Client: The target is the bacterial aminomethyltransferase folate-binding domain-containing protein: MKSLKRYSPIKFIDTPARIQVRNDWEVVLEYENEQKGPFLVDLSHIGKWDVEGEDLPLLRPAGLAIPKDSEQCLLTGDFLLNLIKWNWATIWHFSEDMPDFAEEFAFTNVTEAYALIALLGREAFSIMEKLTSLDLLSPKRKPPFLIMGPVVHIRSQVVVLSRERDRSAVLVACPRGYGQSIAEIMLESGKEYRLRPGGENIFSSLREMWGGTTNPVNINREEGKVN

The starting nanobody, numbered sequentially along its chain, is: QVQLQESGGGLVQAGGSLRLSCAASGSLDDYDAWGWYRQAPGKEREFVATIQREGITLYADSVKGRFTISRDNAKNTVYLQMNSLKPEDTAVYYCAVLVRPPGGPGRGKVYWGQGTQVTVSS

Structure prediction before any mutation:
């Protein structure tokens, strides 16, 4: 008998308040008692693809141009294209709709091969400093950008989406089998800042600002909106 | 079908320059991207430079600052200007094009030229 549900490698002990089944994933939209950030958001359900091959520099995956240099990202709409090296990229798709890359032999759906975790809020980089020696704050790098390297000693893809104080956002992708332990260590490392799980809605609110932001969105103040 | 004609290869001393050309059949509108690749003896083919329809260029780290890809739209020709050549640039250089994919986003079809030899002597 086969399960009809797909499960994240990450499970928080916090109690979900709202859950949605999406593309056979159980997605937590909100946790009980979400207050201010910082937040740790499980995004392991979002679509992820590898694109590999010598012809990658010529390709337009999903109609997107590729970044000029390795370890750069290109965010267009709901797609994040991460150029790992000249012949290897990953694509993360944040929309609820799953794009159909499966028919292209160059695109490999790796959604279930990786855990994906978002660390959001003012203290995101203070927490990451405890977990990695990667230089996420280099003034030579403009977000979004990718750095490959260890997080909690696990080789990971680290994407800095924003360094704006209250809208800071770092994504970490790691092999599926390490997702739970990395998430637990992140929570423990962020305990002094009251780091806690957040549902997908927190990340989605931040994401809305990427496509043409006219007003700042403060992740740490999203729960305090009264209007 | 797609026909690609490379030219401009040859023997040059280290520090010298060469300009490769690749004329493509059809029209500019048939293609989304153009590129140069190279293969040294005993090595895998590697990316050198590409140019997109919109003019965005991409270079391998090993050639950045020394090589320049450009395109002449009227001639449907792509060029690779190679300056400050080094012996390690010795390779067969291949022109490549991405034919515009039918029906939207995806990988598309890549066609390769026959190659032109570049030899850089010390």
């Amino acid at each position: 008998m086969k399960s009809l549900k797909r499960y994240s490698p990450i499970k928080f002990i916090d109690t979900p308040a709202r859950i949605q089944v999406r593309n056979d994933w159980e997605v937590v939209l909100e946790y009980e008692n979400e207050q201010k950030g910082p937040f740790l958001v499980d995004l392991s359900h979002i679509g992820k693809w590898d694109v590999e091959g010598e012809d990658l520099p010529l390709l337009r995956p999903a109609g997107l141009a590729i970044p000029k240099d390795s370890e750069q990202c290109l965010l267009t709409g709901d797609f994040l294209l991460n150029l790992i090296k000249w012949n290897w990229a990953t694509i993360w798709h944040f929309s609820e709709d799953m794009p159909d890359f499966a028919e292209e032999f160059a695109f490999t759906n790796v959604t279930e091969a990786y855990a994906l975790i978002a660390l959001l809020g003012r203290e995101a980089f203070s927490i990451m400093e405890k977990l990695t020696s990667l230089d996420l704050l280099s003034p030579k790098r403009k977000p979004p950008f990718l750095i490959m390297g260890p997080v909690v000693h696990i080789r990971s893809q680290v994407v800095v989406l924003s360094r704006e104080r209250d809208r800071s956002a770092v994504l970490v992708a790691c092999p599926r089998g390490y997702g739970q332990s990395i998430a637990e260590i992140m929570l423990e490392s962020g305990k002094e800042y009251r780091l806690r799980p957040g549902g997908e809605n927190i990340f989605s609110s931040l994401r809305e600002m990427w496509g043409g932001t006219t007003n700042p969105v403060n992740i740490n103040r999203e729960e305090g909106k009264v209007n | 079908q797609v026909q690609l004609q490379e030219s401009g290869g040859g023997l040059v001393q280290a520090g010298g320059s060469l300009r490769l050309s690749c004329a493509a059949s059809g029209s500019l509108d048939d293609y989304d991207a153009w590129g140069w690749y190279r293969q040294a003896p005993g090595k895998e083919r590697e990316f050198v430079a590409t140019i997109q329809r919109e003019g965005i260029t991409l270079y391998a780290d090993s050639v950045k600052g020394r090589f320049t890809i450009s395109r002449d739209n009227a001639k449907n020709t792509v060029y690779l200007q190679m300056n400050s050549l080094k012996p390690e640039d010795t390779a067969v250089y291949y022109c490549a094009v991405l034919v515009r994919p039918p029906g939207g986003p995806g990988r598309g079809k890549v066609y390769w030229g026959q190659g032109t030899q570049v030899t850089v002597s010390s």

Consultant: Every structure and binding outcome here is a prediction from modelled complexes, not a measurement.

Client: The first design makes T50R and G106R. In the binder's CDR2, Thr50 hydrogen-bonds to the backbone of target Pro57 and packs against Pro57 and Leu58. In its CDR3, Gly106 grazes target Arg60. Does the pair improve binding, or is it a liability?

Consultant: It's a large predicted liability, with no reliable pose. Arginine may be too bulky for Thr50's nonpolar surroundings, though either mutation could be responsible. The starting sequence remains the template.

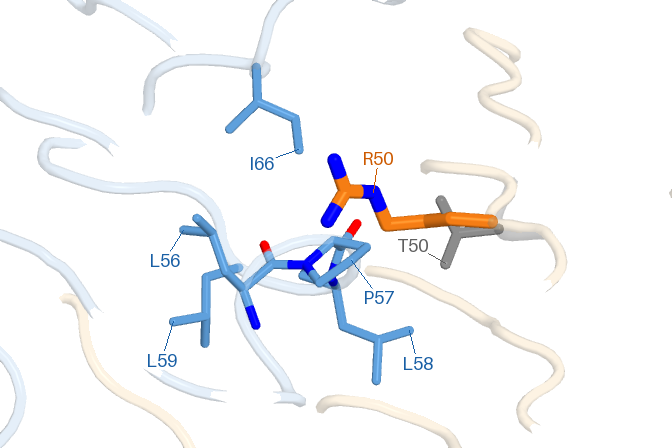
T50R overlaid on the template's pose near target Pro57 and Leu58, with the old side chain gray, the new one orange and target residues blue. The close-ups each come from a single predicted structure, whose polar contacts are dashed; the text goes by what most predictions agree on, which may be fewer bonds.

Client: Binder Trp34, in CDR1, only brushes target Leu58. Would you expect W34M to destabilise the complex?

Consultant: No, the complex is predicted to be stabilised, and this becomes the template. Met34 also just brushes that leucine. Binder Arg107 gains a hydrogen bond to the backbone of target Glu52, while some packing on target Phe105 and Asp55 is lost. The benefit may be indirect, through how the loops settle.

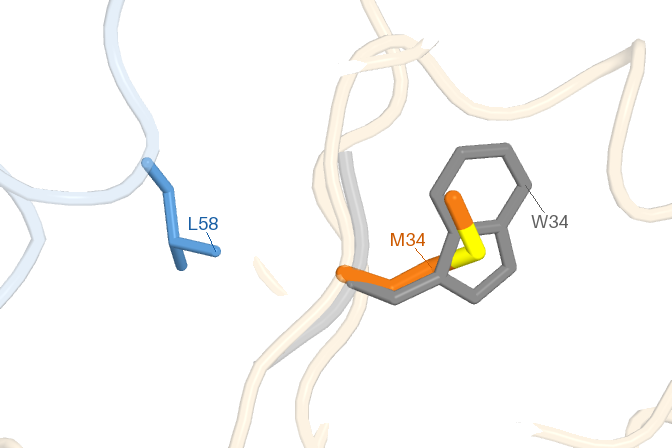
W34M beside target Leu58, with the earlier binder overlaid on the variant's pose.

Client: Binder Leu98, in CDR3, rests against target Leu58 and Leu59. I claim L98M would impair recognition. True?

Consultant: True, predicted recognition is badly impaired. Methionine reaches both leucines, but the pose shifts. Binder Gln52 leaves target Arg60, and binder Arg107 loses its bonds to target Glu52 and Asp55. Leucine's particular shape probably helps seat the binder.

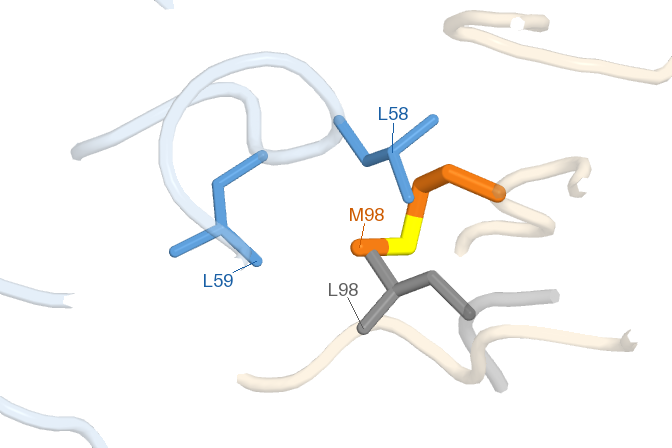
L98M with target Leu58 and Leu59.

Client: Binder Ala33, in CDR1, packs on target Leu58, and binder Thr50 holds target Pro57 and Leu58. Tighter or looser after A33L with T50P?

Consultant: Much looser in the prediction, with no dependable pose. Proline lacks threonine's hydrogen-bonding hydroxyl, and leucine may crowd the space alanine fits. Their effects can't be separated.

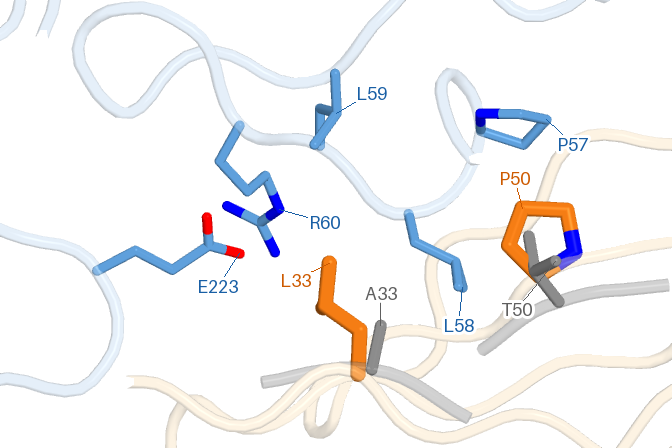
A33L and T50P near target Pro57, Leu58, Leu59 and Arg60.

Client: Binder Gly106 now grazes target Glu104. Binder Arg107 salt-bridges target Asp55, hydrogen-bonds to the Glu52 and Ala106 backbones, and packs on Leu59, Ala106 and Phe107. Is binding diminished in the G106Y, R107W variant?

Consultant: Yes, predicted binding is diminished. The pose moves, putting Tyr106 on target Ala62 and Phe101, and Trp107 on target Ala102. Binder Gln52 gains hydrogen bonds, but framework Tyr37 loses its packing on target Glu54, and Arg45 its salt bridge there. The new contacts apparently don't repay the lost ones.

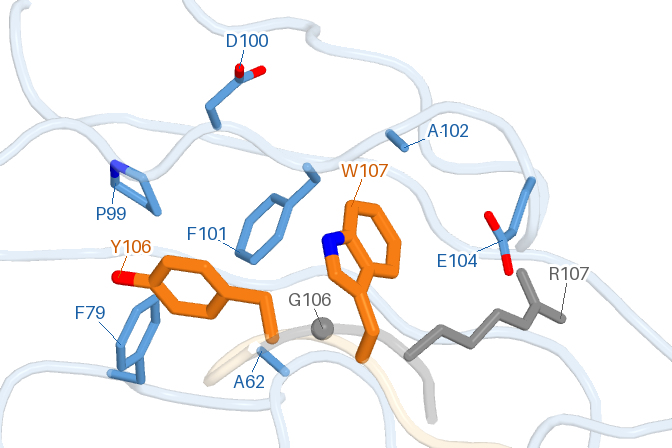
G106Y and R107W near target Ala62, Phe101 and Ala102, with the template overlaid on the variant's pose.

Client: Binder Glu54, in CDR2, salt-bridges target Arg60, and binder Arg107 does the same with target Asp55. Is E54R with R107F an improvement or a liability?

Consultant: A severe predicted liability, leaving no credible pose. The pair removes the binder's side of both salt bridges, and the new arginine plausibly repels target Arg60.

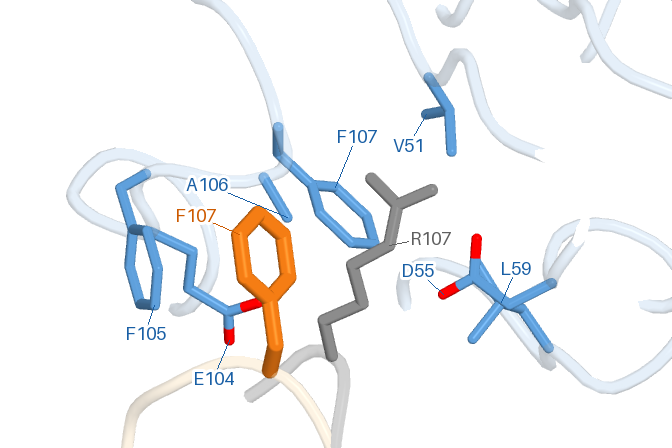
R107F overlaid on the template's pose near target Asp55, Leu59 and Phe107.

Client: The binder's own Leu58, in CDR2, lies against target Pro57, Ile66 and Lys68. Would you expect L58F to destabilise the complex?

Consultant: Yes, the complex is predicted to be greatly destabilised. No trustworthy pose emerges, so contacts can't explain why. Staying hydrophobic seems insufficient here.

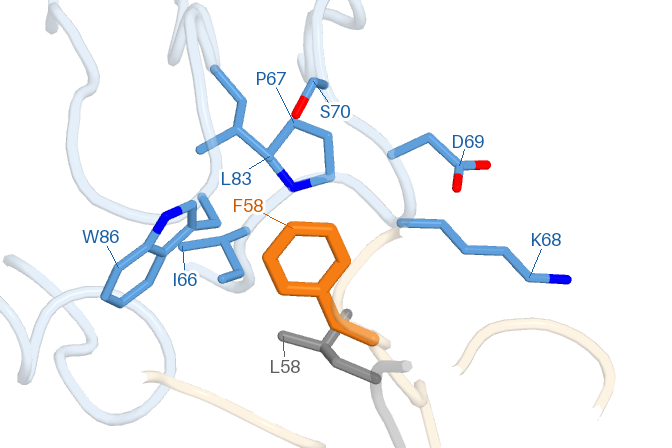
L58F near target Ile66, Pro67 and Lys68.

Client: Take R107F alone, replacing the binder arginine that links to target Asp55, Glu52 and Ala106. It would impair recognition. True?

Consultant: True, predicted recognition is impaired, though less than with E54R included. Binder Phe107 packs on target Glu104, Phe105 and Phe107, and its backbone hydrogen-bonds to Glu104. The pose shifts, and binder Arg45 trades target Glu54 for Asp55. Arginine's charge and hydrogen bonds likely suit this acidic site better than a ring does.

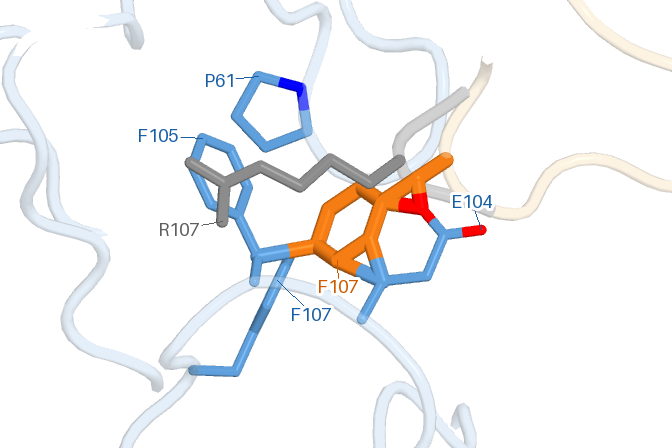
R107F near target Glu104, Phe105 and Phe107, with the template overlaid on the variant's pose.

Client: In CDR3, binder Pro105 and Gly106 make only glancing contact with target Asp100 and Glu104, respectively. Tighter or looser after P105I with G106S?

Consultant: Looser, as modelled. Ile105 packs against target Asp100, Phe101 and Glu104, while Ser106 skims target Glu104 and Ala106, and the pose shifts. Losing glycine's flexibility may reshape the loop, but neither mutation is isolated.

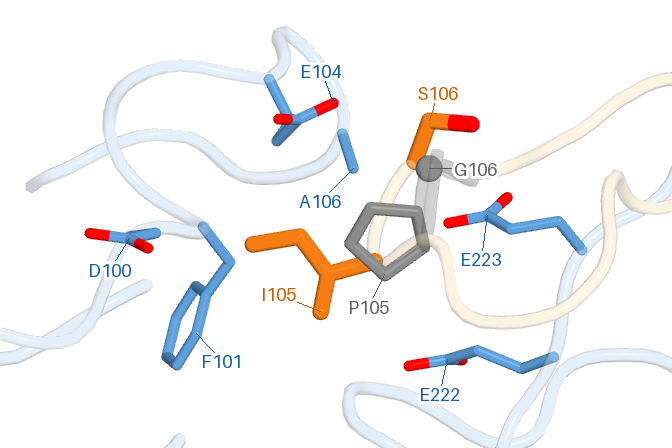
P105I and G106S near target Asp100, Phe101, Glu104 and Ala106.

Client: Binder Thr57, in CDR2, grazes target Lys68, and binder Leu98 contacts target Leu58 and Leu59. Is binding diminished with T57L and L98V?

Consultant: Yes, sharply, in the prediction. Leu57 still just grazes the lysine, and Val98 keeps target Leu58 but loses Leu59. Valine may be too short, although T57L could contribute.

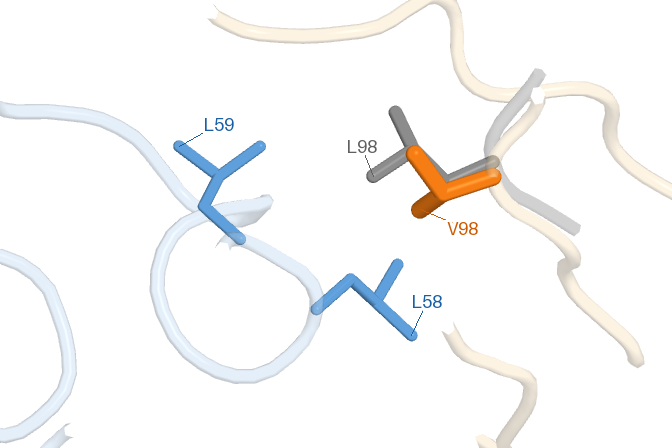
L98V with target Leu58 and Leu59.

Client: Binder Met34 brushes target Leu58, while binder Leu58 sits on target Pro57, Ile66 and Lys68. Does M34Y with L58K help or hurt?

Consultant: It's predicted to hurt greatly, and no convincing pose forms. A lysine near target Lys68 and Arg60 could be repelled, and Tyr34 restores bulk where trimming it helped. Either might matter.

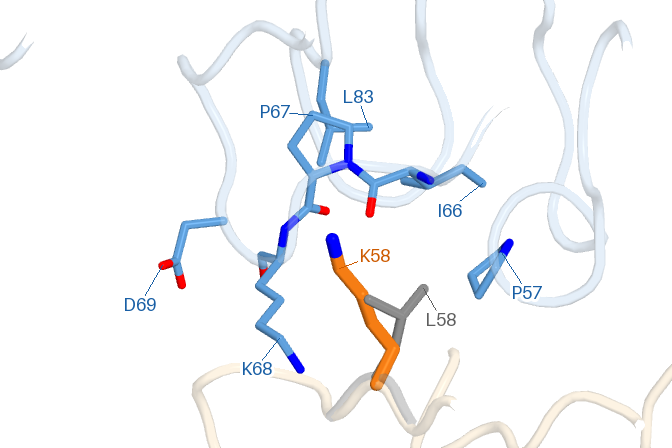
L58K overlaid on the template's pose near target Pro57, Ile66 and Lys68.

Client: Binder Leu98 spans target Leu58 and Leu59, and binder Pro105 is in faint contact with target Asp100. Would L98F with P105G destabilise the complex?

Consultant: Yes, the modelled complex is strongly destabilised and takes a different pose. Phe98 lies on target Pro57 and Leu58, while Gly105 has no consistent contact. The ring may fit poorly where leucine sat, and glycine may also loosen the loop.

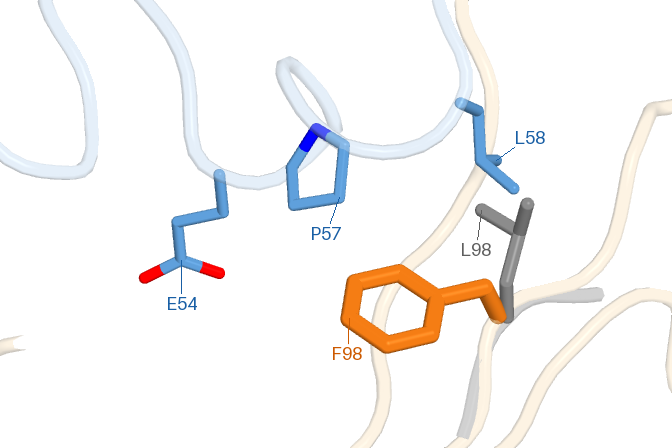
L98F near target Glu54, Pro57 and Leu58, with the template overlaid on the variant's pose.

Client: Binder Arg107 bonds to target Asp55, Glu52 and Ala106, and binder Val110, also in CDR3, packs on target Leu58. R107K with V110L would impair recognition. True?

Consultant: True, predicted recognition suffers heavily, with no well-defined pose. Lysine keeps the charge but probably can't reproduce arginine's spread of hydrogen bonds. The larger Leu110 could also crowd the interface.

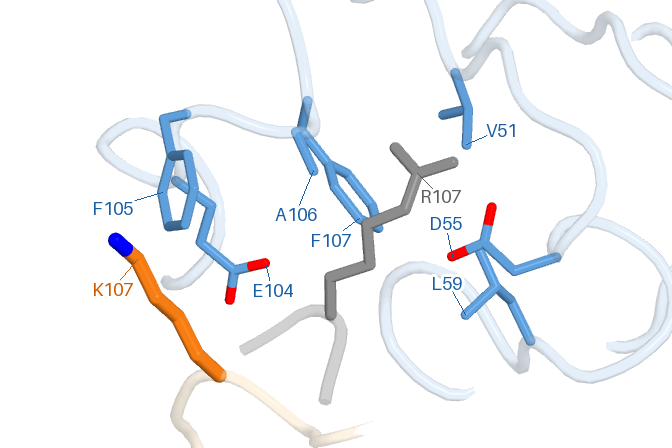
R107K overlaid on the template's pose near target Asp55, Leu59 and Ala106.

Client: Binder Ile56, in CDR2, has no lasting target contact, and binder Pro105 skims target Asp100. Tighter or looser after I56D with P105I?

Consultant: Tighter, by prediction, so both join W34M in the template. Asp56 salt-bridges target Arg60, Ile105 packs on target Glu104, and binder Arg107 regains contact with target Phe105. The new charge pair is a plausible cause, since P105I also appeared in a losing design, but neither mutation is tested alone.

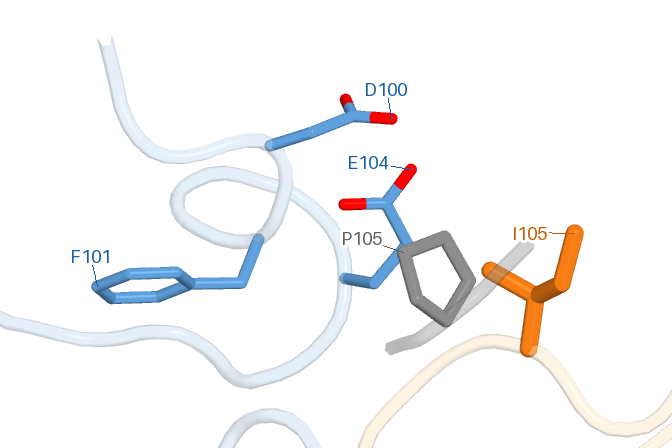
P105I near target Asp100, Phe101 and Glu104.

Client: In this template, binder Glu54 has no steady partner, and binder Leu58 still packs on target Pro57, Ile66 and Lys68. Is binding diminished with E54D and L58Y?

Consultant: No, predicted binding is enhanced, and both are kept. Asp54 salt-bridges target Arg60. Tyr58 hydrogen-bonds to target Arg60 and the Ile66 backbone, and packs along Ile66, Pro67 and Lys68. Binder Lys64 loses a hydrogen bond to the backbone of target Lys68. Tyrosine's hydroxyl may supply what phenylalanine lacked, but Asp54 and the changed template prevent a clean comparison.

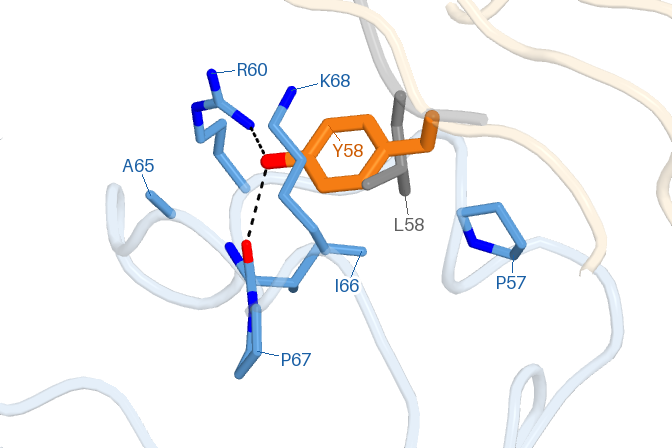
L58Y near target Arg60, Ile66, Pro67 and Lys68.

Client: Which design is best overall?

Consultant: That one, carrying W34M, E54D, I56D, L58Y and P105I. It is predicted to bind far better than the start, with a confidently modelled interface. Its sequence is: QVQLQESGGGLVQAGGSLRLSCAASGSLDDYDAMGWYRQAPGKEREFVATIQRDGDTYYADSVKGRFTISRDNAKNTVYLQMNSLKPEDTAVYYCAVLVRPPGGIGRGKVYWGQGTQVTVSS

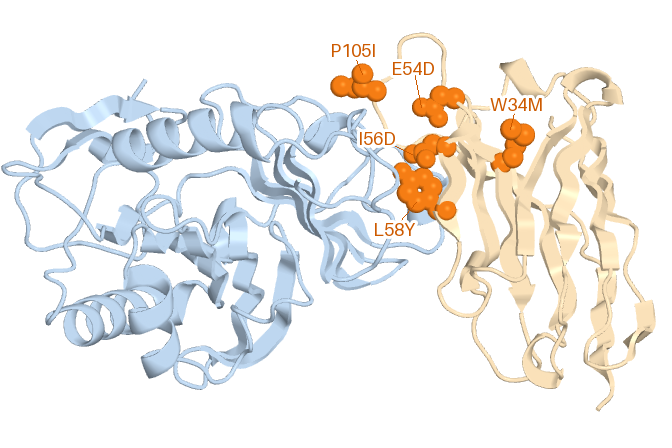
The whole final complex, with the target pale blue, the binder pale orange and side chains that differ from the start as orange spheres.

Client: What does this target want from a binder?

Consultant: The predictions favor a close-fitting nonpolar centre flanked by matched charges. Target Pro57, Leu58 and Leu59 are covered by binder Ala33, Phe47, Thr50, Leu98 and Val110. Leucine is preferred at 98, where even methionine does badly, and methionine beats tryptophan at nearby 34.

On the acidic side, they favor binder Arg107 against target Asp55 and the Glu52 backbone, with framework Tyr37, Arg45 and Trp112 around target Glu54. On the basic side, target Arg60 and Lys68 suit aspartates at binder 54 and 56, alongside a tyrosine at 58 that both packs and hydrogen-bonds.

They disfavor positive charges facing that basic patch, phenylalanine at 58, and replacing Leu98 or Arg107. Designs altering Ala33, Thr50, Gly106 or Val110 also fare worse, though always with a second mutation, so that caution is less certain.